# Fitting a nanobody to an archaeal MIP18-like protein

How does a binder cover an oily surface without stranding the polar groups around it? This site, on an archaeal MIP18 family-like domain-containing protein, is largely helical and mixes methionine, leucine and valine with glutamine and arginine. Water displaced from these polar side chains leaves hydrogen bonds to be replaced.

Target sequence: MSLDKKDVMRVLENVYDPEYPASIVEMGMVDEDSVEVGDGEVKVQFKPTTPFCPMGGLIGVLIRYALEKALNVKAEVRVKPGTHLNEAMVNTMINDEAQYKRVLGQLSDMGMLERCVKVK

Starting nanobody: EVQLVESGGRLVRTGGSLRLSCAASGSIRSIFFLGWFRQAPGKEREVVALINVLLGQIWHADFVKGRFTISRDNAKNTVYLQMNSLKPEDTAVYYCAALDLPNTRWYWGQGTQVTVSS

Here is the predicted structure of the unmutated complex.
């Protein structure tokens, strides 16, 4: 059975902003229109709360981690074009495998994955 | 638990240059971002430039692109902001800032005043 957007949104409802006790869905950073589901792949674009949000790359890493863990898919996560002043740097942190693994390892070591990602 | 000490703010003329320094000390092992914010009178505090400590990745705000350069002395846990081609709109208190990610807590220095006169 293929995934649909509702499956993705359920996962994203359990990804939390590191600075606020609210999910990224509650904060308006993602919605169904920002999600594309393909065969075994998911694409998500997210909008940071401000155009220069320093947490943008971190949030993207949390989204990618949550989707790949919960849904066993390949996830491409990017800032929505035109919504971040440093989108190329943010998208590289999320999608370059070496940088992603290093950031993810640091987040794991700090307990941030358990705090911000509530998926099984 | 993190102490940040800024220095270098002063009065400079339009077109001039200035270098700010910030030394970080204390419980610095868990610092994820280190860098600079600024706040002009009557405005919200805004990010100027940050370094991701783990990756060495550098972010500059677009309004300073090509004029300001953040750098770090890895041996001393010191971050610098080289400010060139200064404009009156760069007048602000500049704050060194560090994000302690496990506690989701920003530490701030006392701020250093930069004033750019015409």

All structures and binding effects here are computed, and only experiments could confirm them. Each trial is compared with the working design, the best so far. Numbering is sequential rather than by an antibody scheme, and CDR1 to CDR3 are the nanobody's binding loops.

## Valine in place of Leu54

What does a shorter side chain do in CDR2? Predicted affinity decreases. Neither version has a reliably modelled pose, so contacts cannot say why.

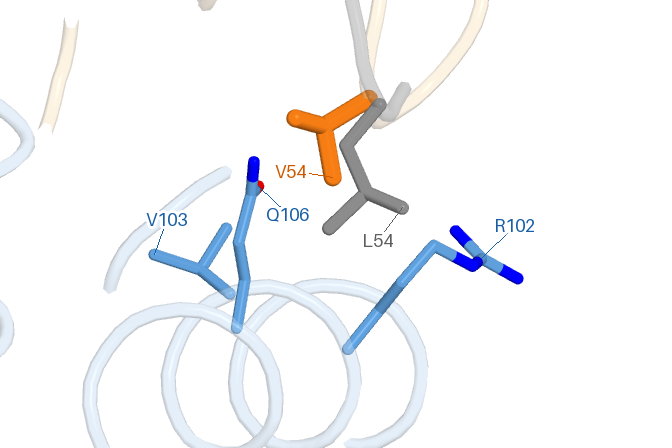
Valine (orange) in place of Leu54 (gray), with target Arg102, Val103 and Gln106 (blue). Dashes in these pictures mark polar contacts in a single prediction; the description keeps to bonds found in a majority of the models.

## Leucine in place of Gln57, asparagine in place of Leu101

What if CDR2 becomes oilier and CDR3 more polar? The pair underperforms in silico. The pose remains uncertain, and neither mutation can be blamed alone.

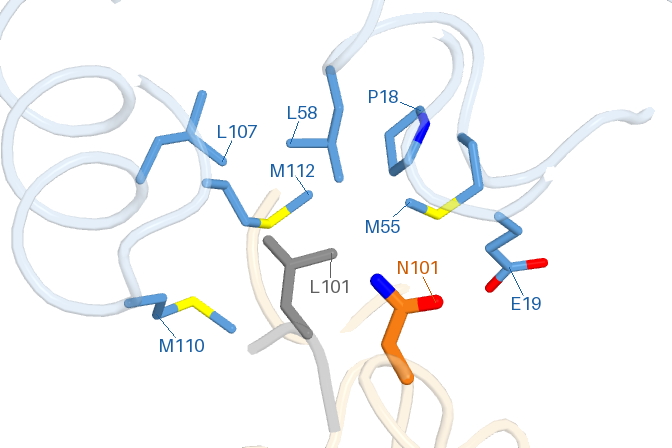
Asparagine in place of Leu101, with target Leu58, Leu107 and Met110.

## Aspartate in place of Thr104

Does a negative charge suit this CDR3 position? It is expected to hurt. With no dependable contacts to explain the loss, the starting design stays.

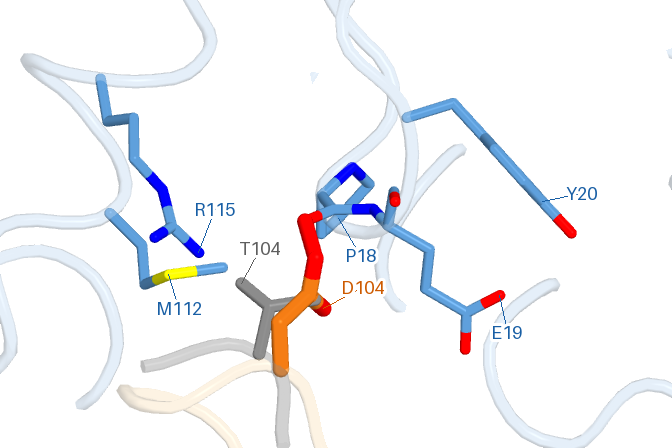
Aspartate in place of Thr104, with target Pro18, Glu19 and Arg115.

## Threonine in place of Asn103

Does a branched alcohol suit the neighboring position? Predicted affinity increases, and Thr103 enters the working design. The nanobody now has a credible pose, yet Thr103 makes no consistent target contact. It may act indirectly by shaping CDR3.

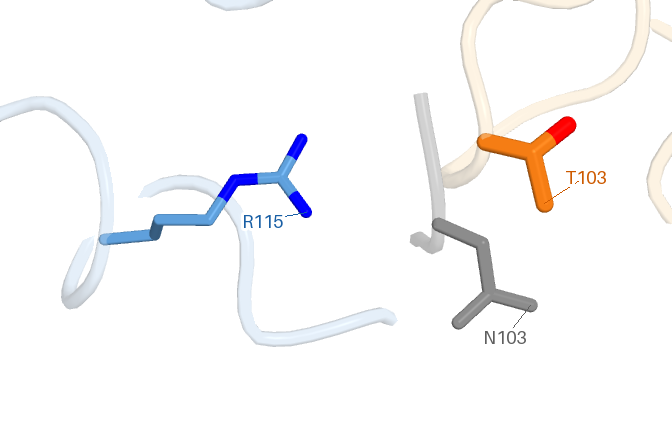
Threonine in place of Asn103, with target Arg115.

## Tyrosine in place of Leu101

How does CDR3 take an aromatic ring here? The variant is a far poorer predicted binder. Leu101 nestles against target Leu58, Gln106, Met110 and Met112, whereas tyrosine leaves the pose unresolved. Its rigid, hydroxyl-tipped ring may fit this mostly nonpolar patch badly.

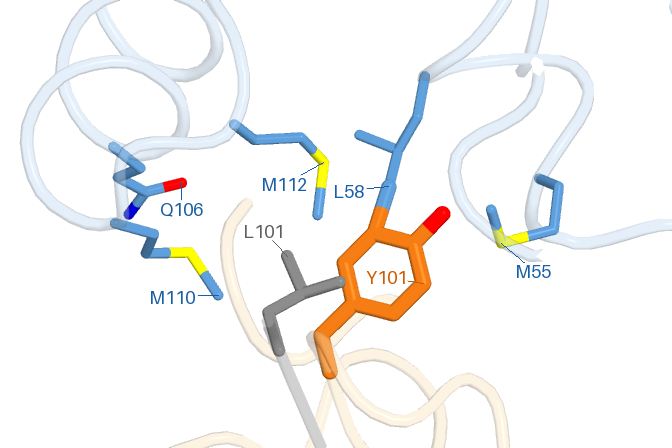
Tyrosine in place of Leu101, with target Leu58, Gln106, Met110 and Met112.

## Glycine in place of Ser30

Does this CDR1 side chain matter? Predicted affinity is essentially unchanged, and serine stays. Ser30 rests on target Met110 while glycine only grazes it, suggesting that this contact contributes little.

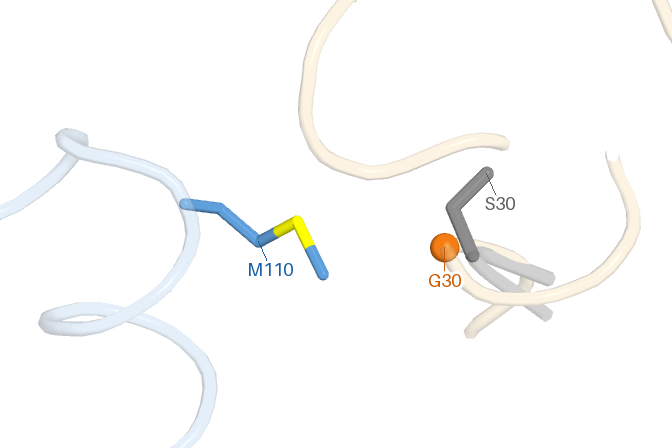
Glycine in place of Ser30, with target Met110.

## Arginine in place of Asn52, alanine in place of Leu55

What happens when CDR2 gains a charge and sheds a leucine? Predicted affinity decreases sharply. Asn52 brushes target Met93, and Leu55 lies against target Met93, Gln99, Arg102 and Val103; the variant cannot be placed reliably. Lost packing, a bulky charge beside methionine, or both could be responsible.

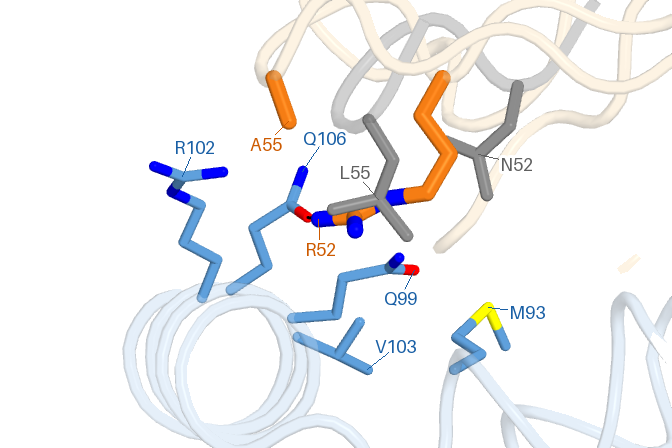
Arginine in place of Asn52 and alanine in place of Leu55, with target Met93, Gln99, Arg102 and Val103.

## Methionine in place of Ser30

How does a long, oily side chain fare in CDR1? It underperforms in silico. Serine's contact with target Met110 gives way to an uncertain pose. Since glycine is tolerated, room here may be limited.

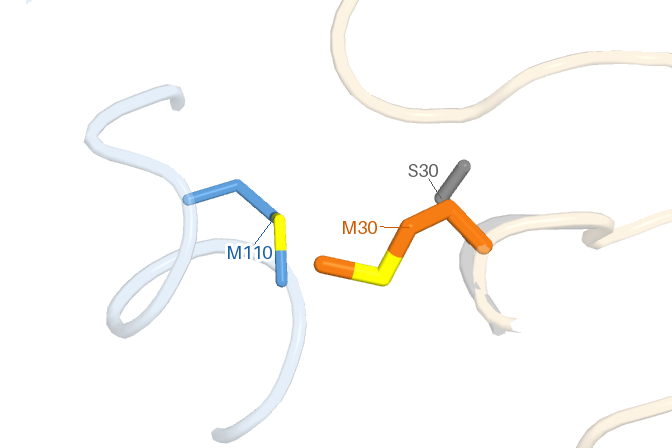
Methionine in place of Ser30, with target Met110.

## Histidine in place of Leu54, phenylalanine in place of Trp59

What do these two rings do for CDR2? Together they are expected to hurt. Leu54 meets target Arg102, Val103 and Gln106, while Trp59 covers target Phe52, Asn86 and Met89. The variant lacks a dependable pose, perhaps through histidine's polarity or phenylalanine's smaller surface.

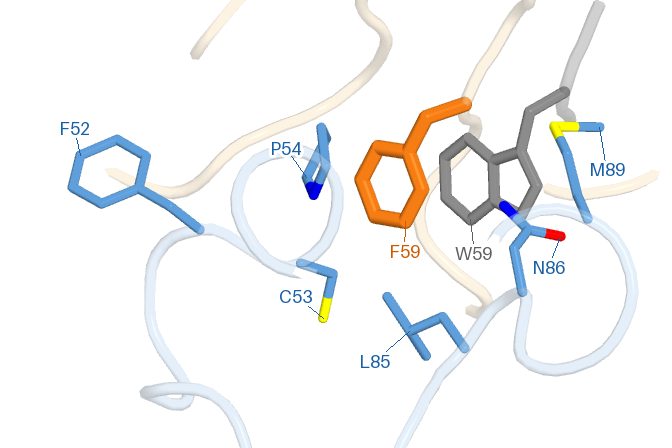
Phenylalanine in place of Trp59, with target Phe52, Asn86 and Met89.

## Tryptophan in place of Asn52, phenylalanine in place of Leu101

What about aromatic bulk in both CDR2 and CDR3? This is a poorer predicted binder. Asn52's light touch on target Met93 and Leu101's packing around target Met110 give way to an unresolved complex. Crowding at either position is plausible.

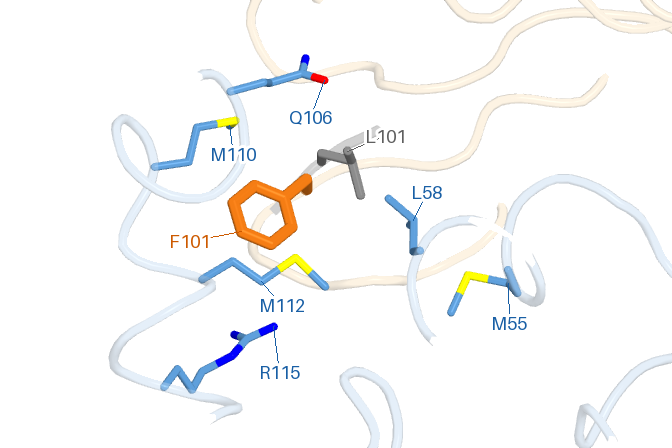
Phenylalanine in place of Leu101, with target Leu58, Met110 and Met112.

## Arginine in place of Pro102

What if CDR3 trades a rigid ring for a flexible, charged chain? Predicted affinity increases greatly, and the mutation is kept. Proline leans on target Met110 and Met112 and makes a backbone hydrogen bond to target Arg115; arginine retains only that bond. Meanwhile, binder Leu101 gains a backbone hydrogen bond to target Arg115, and binder Thr104 loses its packing on target Met55. The loop may be settling into a better shape, since no new side-chain contact explains the gain.

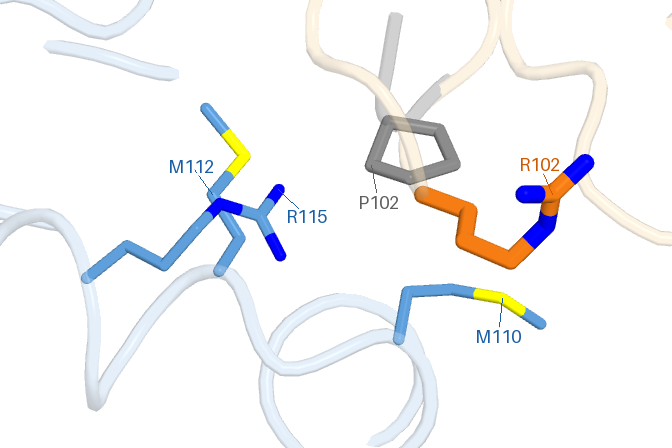
Arginine in place of Pro102, with target Met110, Met112 and Arg115.

## Arginine in place of Leu54

Does arginine suit CDR2 here? It is expected to hurt badly. Leucine packs against target Arg102, Val103 and Gln106, with a backbone hydrogen bond to that arginine. The replacement keeps only the Gln106 contact. Lost nonpolar fit probably matters, possibly compounded by repulsion between the positive charges.

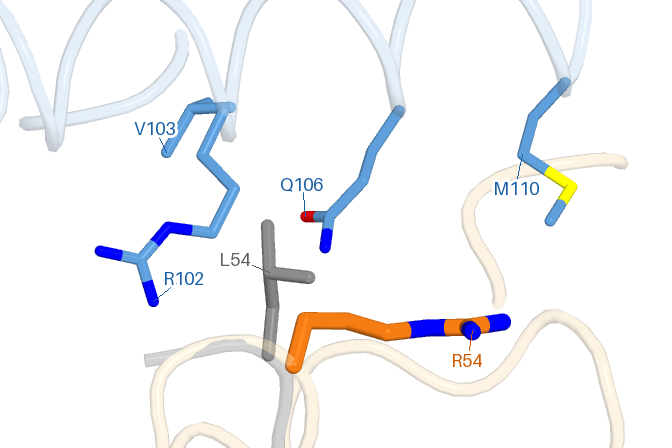
Arginine in place of Leu54, with target Arg102, Val103 and Gln106.

## Glycine in place of Arg102

Can CDR3 do without its new side chain? Predicted affinity decreases. The backbone hydrogen bond to target Arg115 disappears, and glycine merely skims that residue and target Met110. Its extra freedom may leave the loop too loose.

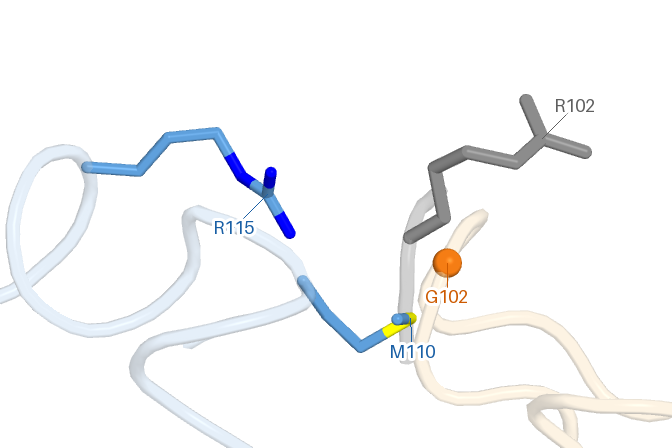
Glycine in place of binder Arg102, with target Met110 and Arg115.

## Threonine in place of Leu101

How does a smaller, polar residue serve this CDR3 position? It underperforms severely in silico. Leucine now contacts target Gln106, Leu107 and Met110 and bonds through its backbone to target Arg115; threonine yields no trustworthy pose. Taken with tyrosine, this suggests that both size and nonpolar character count.

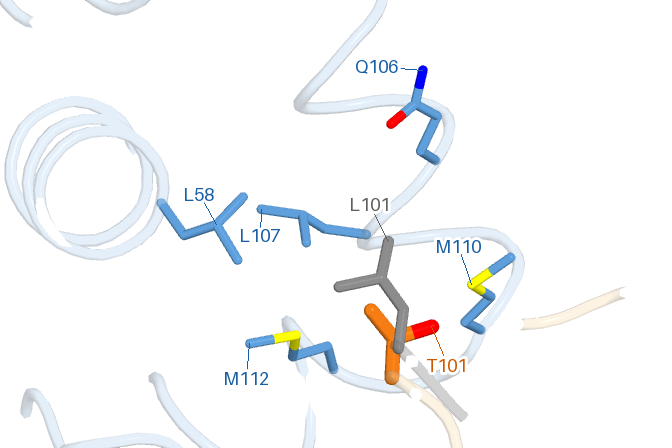
Threonine in place of Leu101, with target Gln106, Leu107 and Met110.

## Isoleucine in place of Arg29, valine in place of Arg102

What if CDR1 and CDR3 each swap a charge for a branched hydrocarbon? The result is a poorer predicted binder. Binder Arg29 brushes target Gln106 and Met110, isoleucine only the latter. Valine keeps the backbone bond to target Arg115 and adds packing on Met110, so the contacts do not readily explain the loss.

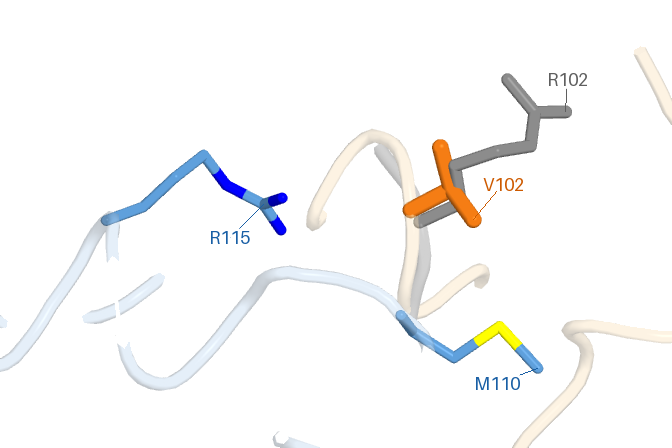
Valine in place of binder Arg102, with target Met110 and Arg115.

## Valine in place of Asn52, alanine in place of Ile58

How do two compact, nonpolar residues fare in CDR2? They strongly outperform the working design in silico, and both are kept. Valine packs against target Met93, which asparagine scarcely reaches, while alanine, like isoleucine, only grazes target Met89. Binder Trp59 also gains contact with target Val90. A closer hydrophobic fit is a likely reason, though neither mutation is tested alone.

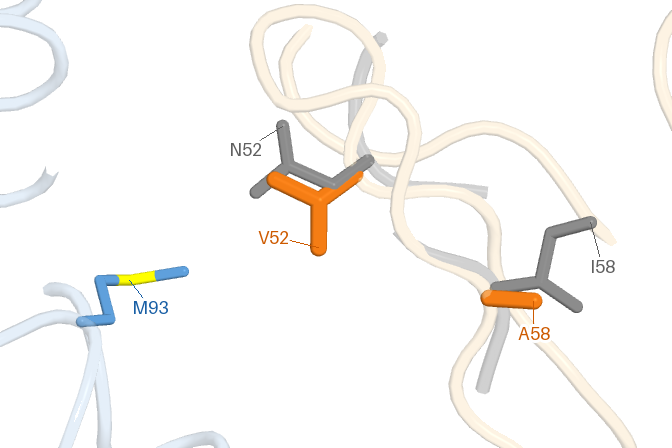
Valine in place of Asn52 and alanine in place of Ile58, with target Met93.

## Asparagine in place of Ile31

What does a polar amide do at this CDR1 position? Predicted affinity decreases steeply. Isoleucine has only glancing contact with target Gln106, yet asparagine leaves the pose in doubt. That contact hardly explains the drop; isoleucine may support the loop itself.

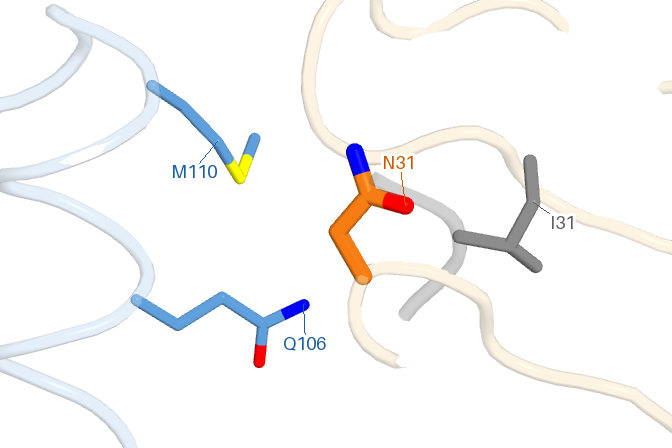
Asparagine in place of Ile31, with target Gln106 and Met110.

## What the target asks of a binder

The best design carries Val52, Ala58, Arg102 and Thr103. It is a far better predicted binder than the start, with a confidently modelled interface.

Final sequence: EVQLVESGGRLVRTGGSLRLSCAASGSIRSIFFLGWFRQAPGKEREVVALIVVLLGQAWHADFVKGRFTISRDNAKNTVYLQMNSLKPEDTAVYYCAALDLRTTRWYWGQGTQVTVSS

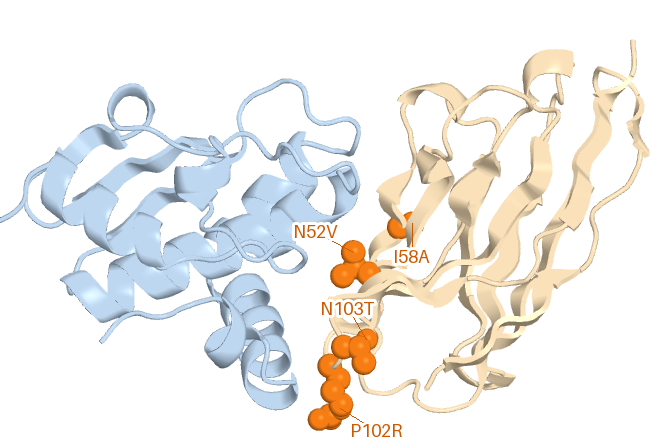
The final complex, with the target pale blue, the binder pale orange and side chains that differ from the start as orange spheres.

The predictions favor a closely fitted nonpolar core. Binder Leu54 and Leu55 cover the helix around target Val103, and binder Leu101 meets target Leu107 and Met110. Binder Phe32, Val52 and Trp59 gather at target Met93, while binder Phe33, Leu50 and Trp106 surround target Pro54.

Hydrogen bonds complete the modelled interface. Target Arg115 engages binder Thr104 and the backbones of binder Leu101 and Arg102, while binder Arg29, Leu54 and Gln57 bond to target Gln106, Arg102 and Gln99, respectively.

In the binder, the predictions favor leucine at 54 and 101, a small residue at 30, valine at 52 paired with alanine at 58, and Ile31, Arg102 and Thr103 despite their sparse contacts. They disfavor shortening or charging Leu54, tyrosine or threonine at 101, methionine at 30, asparagine at 31, glycine at 102 and aspartate at 104.